Designing a nanobody against a DUF4258 protein

A tryptophan, with its broad, flat ring, sits on a strand of the target, a DUF4258 domain-containing protein from unclassified Candidatus Omnitrophota. Our binder is a nanobody, numbered sequentially along its chain rather than by an antibody scheme.

The target sequence, possibly one domain of the protein: MVLKFEPWGDDPIFEWDEHNQEKIWIHGIRDFEAEECFENKHFVVPHPKAKSQPEKYRDRFIVRGITEGGRKLLVVVQHKAGTTVRVITAWEE

The starting nanobody: QVQLVESGGGLVQAGGSLRLSCAASGFIDDLDDVAWYRQAPGKEREWVAAISEDGLFTKYADSVKGRFTISRDNAKNTVYLQMNSLKPEDTAVYYCYVYQGSKYWGQGTQVTVSA

Structure prediction before any mutation:
């Protein structure tokens, strides 16, 4: 189900640390590319495991978007407090 | 304390199948995104396949696409590589890899495919 309103609002604040930056870099994706998906054409769905494993996935979402360079990404995020999101992983389609 | 252990390698004839396992121990959390790599004698280590922590995303090197299937069982903290239609060029030591605070490699398991 594509969400009409994103839980983090129009201007998310991204939580980055060495762990998630290195994780997506192994997939060849920079942190700014993941952020671009939120500003460019995209859509958001709840994580498919949110109902079956709510302790882990209820606040996770999949963002399907496009970077400024035209790369199509699947970005898994966790909604933190307020407008803050944490990128869990990112994959190029 | 934290380790990855590959198993399931062996000798098989071309056209045969093997299933590799990568079992994790000592990790506090579920095993993160996992990749399989392989290294043939005299060659550089090459990426083979990867699976996301949640199991929703997989990706394969072109040389193995359609023949290999990566999967995971998070209850057992184990990742699998099902290798079908094996070819002599698949002969290599296979390693699993995860980035989980640090870079972790398994010890490797030998796969040998005879003509």
């Amino acid at each position: 189900m594509v969400l009409k309103f994103e839980p983090w609002g129009d201007d998310p604040i991204f939580e980055w640390d060495e762990h998630n930056q290195e994780k997506i870099w192994i997939h060849g994706i920079r942190d700014f590319e993941a952020e671009e998906c939120f500003e460019n054409k995209h859509f958001v769905v709840p994580h498919p495991k949110a109902k079956s494993q709510p302790e882990k996935y209820r606040d996770r979402f999949i963002v399907r978007g496009i970077t400024e360079g035209g790369r199509k990404l699947l970005v898994v995020v966790q909604h933190k407090a307020g407008t803050t999101v944490r990128v869990i992983t990112a994959w190029e389609e | 304390q934290v380790q990855l252990v590959e198993s399931g390698g062996g000798l098989v004839q071309a056209g045969g199948s093997l299933r590799l396992s990568c079992a994790a121990s000592g990790f506090i959390d579920d095993l993160d995104d996992v990749a399989w790599y392989r290294q043939a004698p005299g060659k550089e280590r090459e990426w083979v396949a990867a699976i996301s922590e949640d199991g929703l995303f997989t990706k394969y090197a072109d040389s193995v696409k359609g023949r290999f299937t990566i999967s995971r069982d998070n209850a057992k903290n184990t990742v699998y590589l099902q290798m079908n239609s094996l070819k002599p060029e698949d002969t290599a030591v296979y390693y699993c890899y995860v980035y989980q605070g640090s870079k972790y490699w398994g010890q490797g398991t030998q796969v040998t495919v005879s003509a």

All structures and outcomes here are computational predictions, not measurements, with binding judged by a model's score for the interface. Each trial mutates the incumbent, the best design so far, and is compared with it.

Q: What does E53→Y + D54→H do in CDR2?

A: The pair is inferior by the score. Binder E53 forms salt bridges with target K56 and R60 and hydrogen-bonds to target Y57, while binder D54 hydrogen-bonds to target H47 and the K49 backbone. The variant has no reliable pose. Removing two acids that face this basic patch is a plausible cause.

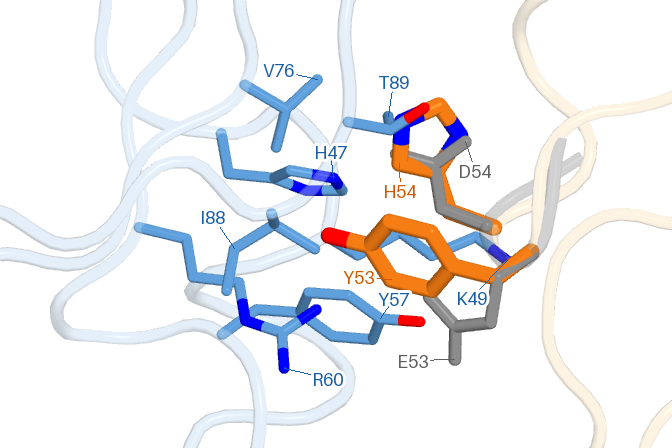
E53→Y + D54→H laid onto the earlier pose near target H47, K49, Y57 and R60, with old side chains gray, new ones orange and target residues blue. Throughout, dashed lines are the polar contacts of just the one model drawn; the text counts only contacts that most of the models share.

Q: How does D54→E fare alone?

A: It is computed to be unfavorable, and the model cannot place it with confidence. The charge stays, but the side chain grows by one carbon. Aspartate's fit against target H47, K49 and Y57 probably depends on its length.

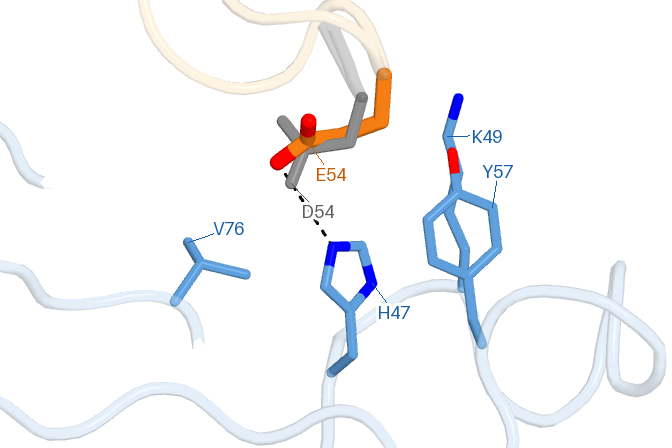
D54→E beside target H47, K49 and Y57.

Q: What about D32→Y + E53→D, spanning CDR1 and CDR2?

A: This is predicted to be severely damaging. Binder D32 has a salt bridge to target K23 and a hydrogen bond to H19. Tyrosine lacks the charge, and a shorter acid at 53 may not reach target K56 and R60. With no trustworthy pose, either could be responsible.

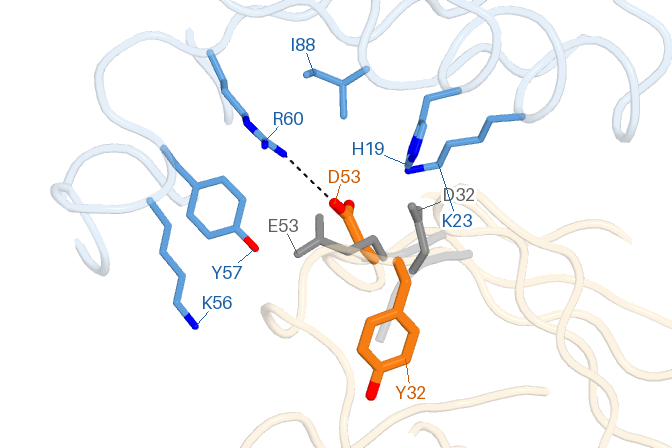
D32→Y + E53→D with target H19, K23, K56 and R60.

Q: What follows from D32→L + D33→A in CDR1?

A: The variant is far inferior by the score, and its placement is uncertain. Binder D33 lies against target K23 and W91, the tryptophan, and hydrogen-bonds to H27 and T89. Neither leucine nor alanine can supply the polar bonds of the two aspartates, which likely matters.

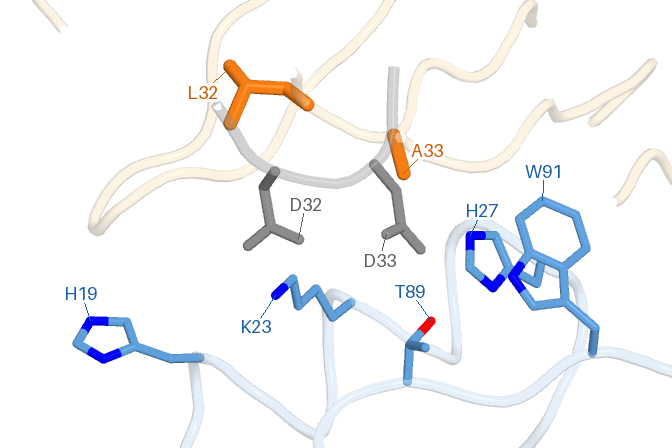
D32→L + D33→A with target H19, K23, H27, T89 and W91.

Q: How does Y99→R fare in CDR3?

A: The mutation is computed to be unfavorable. Binder Y99 rests on target H19, E22 and I26 along a helix. Arginine could in principle pair with E22, but no dependable pose emerges. The ring's flat surface seems to be worth more here than a charge.

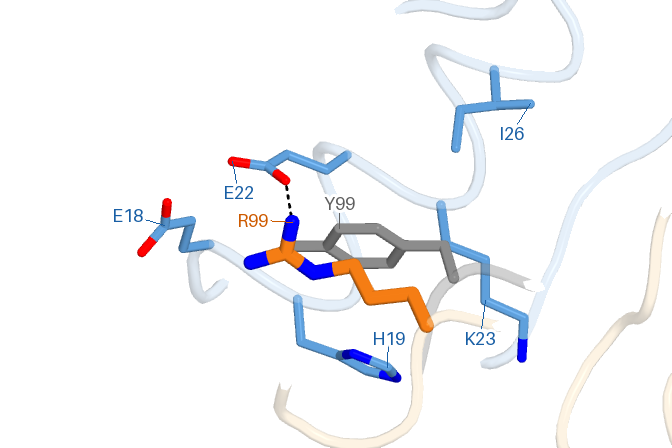
Y99→R near target H19, E22 and I26.

Q: What is the effect of S52→F in CDR2?

A: It is predicted to be damaging. The small binder S52 already touches target W91, so a phenyl ring may have too little room. The model finds no convincing arrangement that would confirm this.

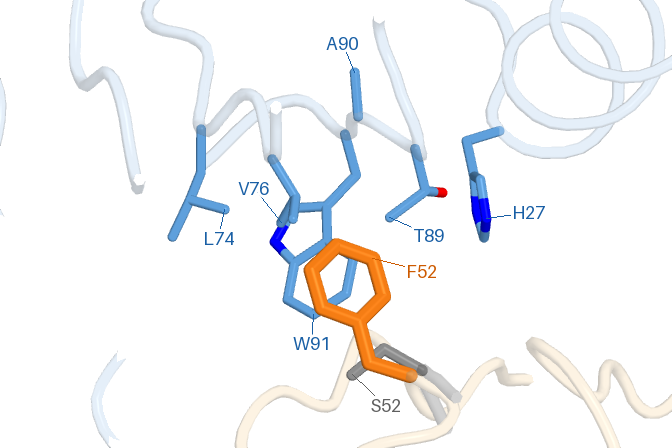
S52→F near target V76, T89 and W91.

Q: And I51→V + S52→Y in the same loop?

A: This pair is inferior by the score, with an unresolved pose. Binder I51 only grazes target W91. A second large ring tried at 52 fits the crowding explanation, though valine may contribute.

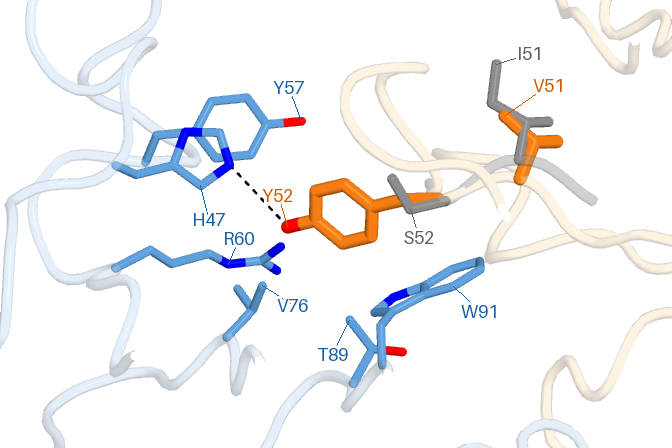
I51→V + S52→Y near target V76, T89 and W91.

Q: What does E53→P + F57→V do to CDR2?

A: It is computed to be strongly unfavorable. Binder F57 covers a hydrophobic patch of target I62, L74, V76 and W91. Valine offers less surface, and proline cannot form the salt bridges of binder E53. Both losses could matter, and the variant has no reliable pose.

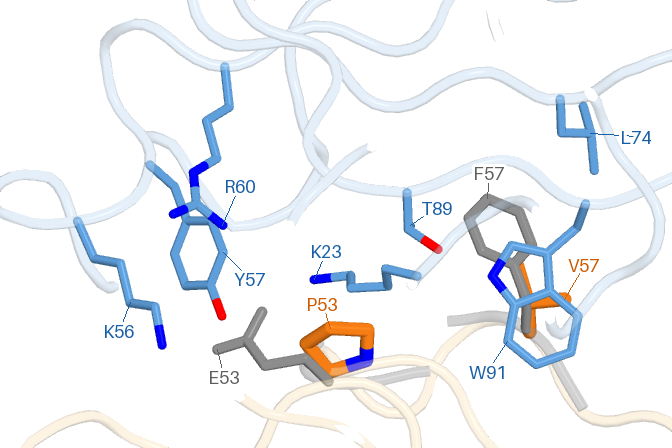
E53→P + F57→V laid onto the earlier pose near target K56, R60, L74 and W91.

Q: How does Y97→F + K103→R fare in CDR3?

A: The pair is far superior by the score and becomes the incumbent. Binder F97 keeps the tyrosine's contact with target I26, while binder R103 forms a salt bridge with target E22 where lysine had no lasting contact. Binder Y99 also gains target K23, although binder D32 loses its bond to target H19 and binder L56 leaves target H47. The new bridge and a less polar ring against isoleucine may both help, but neither is tested alone.

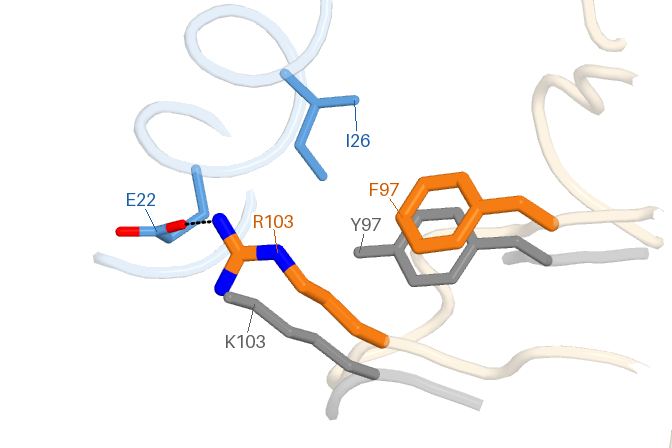
Y97→F + K103→R with target E22 and I26.

Q: What happens with D32→Q + D33→S in CDR1?

A: The predicted damage is large, and the pose is uncertain. Both replacements can hydrogen-bond, but glutamine cannot form a salt bridge with target K23, and serine may fall short of H27 and T89. Polarity alone appears insufficient for this pair.

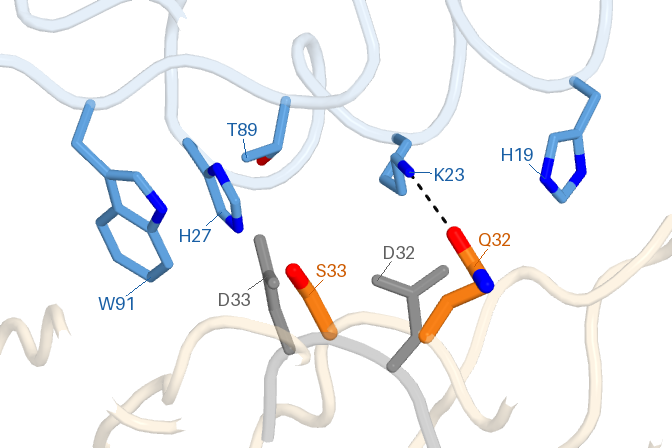
D32→Q + D33→S with target K23, H27, T89 and W91.

Q: What does L56→I do in CDR2?

A: It is predicted to be advantageous and is carried forward. Binder I56 keeps the leucine's contact with target P48 and adds I62, suggesting that its branching fits this nonpolar spot better. Binder F57 trades target I62 for E93, and binder D33 loses its hydrogen bond to target H27.

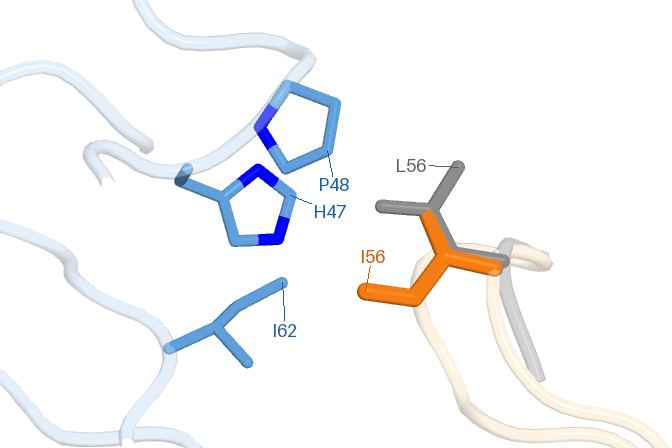
L56→I with target H47, P48 and I62.

Q: What about F97→L + G101→S in CDR3?

A: This variant is far inferior by the score. Binder L97 no longer holds contact with target I26, while binder S101, like glycine, only brushes target H19. Binder F57 shifts from target E93 to I62 and V76. The lost ring at 97 is the likelier cause.

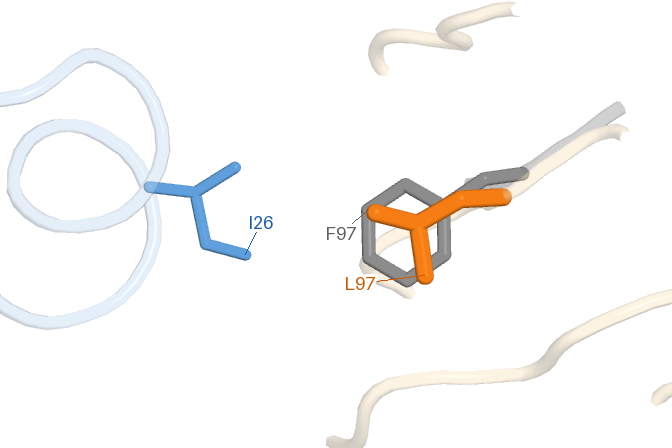
F97→L beside target I26.

Q: How does G101→R fare in that loop?

A: It is predicted to be tolerated, with about the same score, so the incumbent stays. Even arginine makes only glancing contact with target H19. This tolerance supports suspecting position 97 in the previous trial.

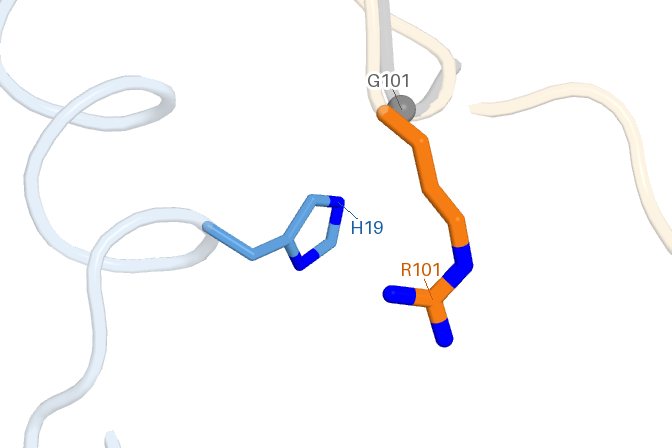
G101→R near target H19.

Q: What is the effect of V34→T in CDR1?

A: The computed effect is neutral, and the incumbent is unchanged. Neither side chain has a sustained contact with the target. Neighboring binder D33 picks up target K23 without evident benefit.

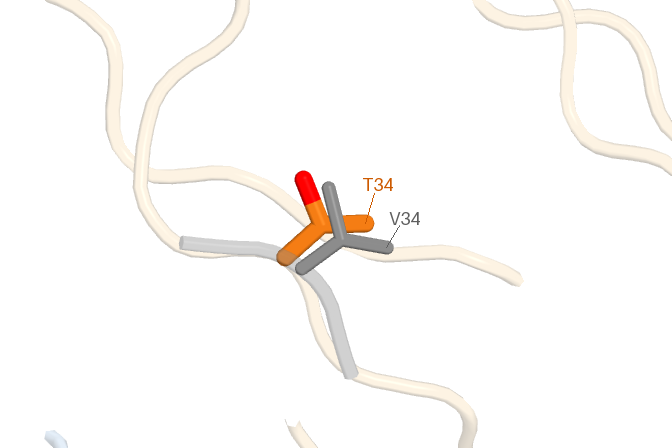
V34→T, with no target residue close enough to draw.

Q: And V34→T + S52→P, adding a CDR2 mutation?

A: The combination is computed to be favorable, and both mutations join the incumbent. Binder T34 still stays off the target, binder P52 lies against target W91 as serine did, and binder F57 loses target E93. Since V34→T alone is neutral, proline probably supplies the gain, at least alongside threonine. The contacts do not show why, but its compact ring may suit the tryptophan or stiffen the loop.

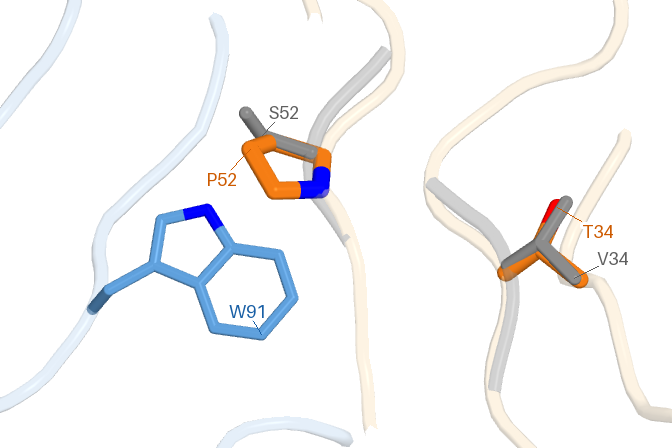
V34→T + S52→P with target W91.

Q: What does D30→Q + D33→K do in CDR1?

A: It is predicted to be severely damaging, and no credible pose is found. Glutamine cannot keep binder D30's salt bridge to target K56. Lysine replaces an acid that hydrogen-bonds to target T89 and touches H27 and W91, and it may be repelled by nearby target K23. The two effects cannot be separated.

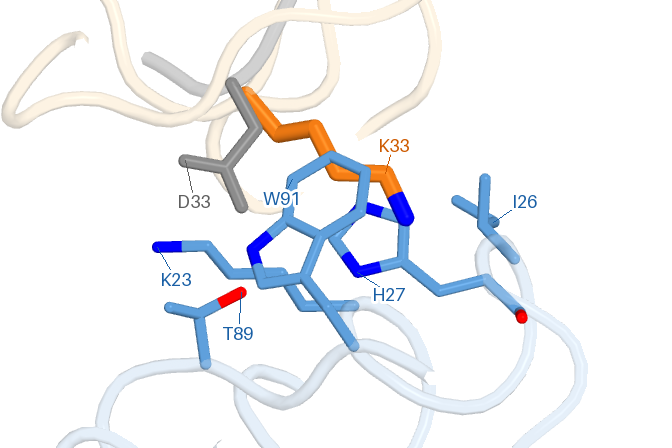
D33→K laid onto the earlier pose near target K23, H27, T89 and W91.

Q: What about I28→T + F97→Y, in CDR1 and CDR3?

A: The pair is far inferior by the score. Binder position 28 makes no steady contact either way, and binder Y97 still touches target I26, but binder R103 loses its own contact with I26. The tyrosine's hydroxyl may disturb that packing, or threonine may alter CDR1. The contacts leave the size of the drop unexplained.

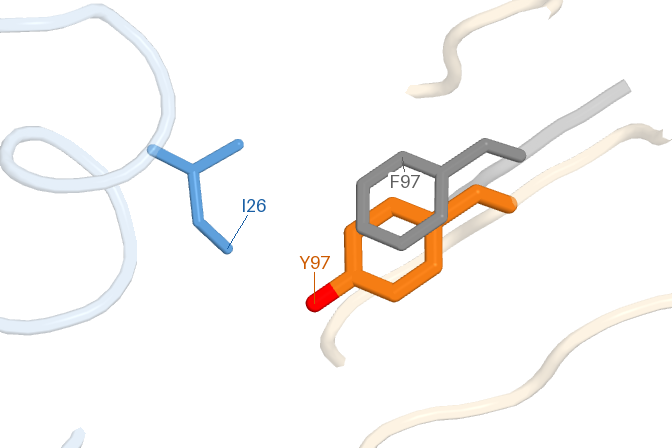
F97→Y beside target I26.

The best design overall carries V34→T + S52→P + L56→I + Y97→F + K103→R. It is far superior to the start by the score, and its interface is predicted with confidence.

The final nanobody: QVQLVESGGGLVQAGGSLRLSCAASGFIDDLDDTAWYRQAPGKEREWVAAIPEDGIFTKYADSVKGRFTISRDNAKNTVYLQMNSLKPEDTAVYYCFVYQGSRYWGQGTQVTVSA

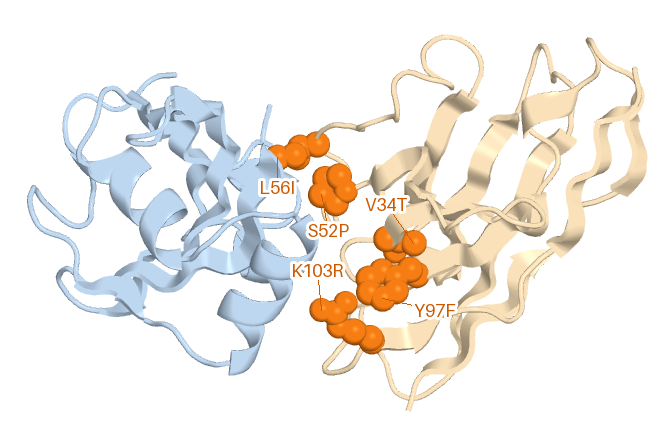
The final complex, with the target pale blue, the binder pale orange and side chains that differ from the start as orange spheres.

What does this target want from a binder? The predictions favor acids facing its basic and polar residues: binder D30 and E53 at target K56, binder D32 at K23, binder D33 at T89, and binder D54 at H47 and K49. Length appears to matter at 54, while the evidence for the other acids comes from paired mutations.

Around target W91, the predictions favor a compact proline at binder 52 and keeping phenylalanine at binder 57, with isoleucine at binder 56 against target P48 and I62. Along the helix bearing target E22 and I26, they favor binder F97, Y99 and R103. Binder positions 34 and 101 accept the single mutations tried. The changes to avoid, by these predictions, are stripping acids from CDR1 and CDR2, putting a large aromatic ring at 52, and giving up the rings at 57, 97 or 99.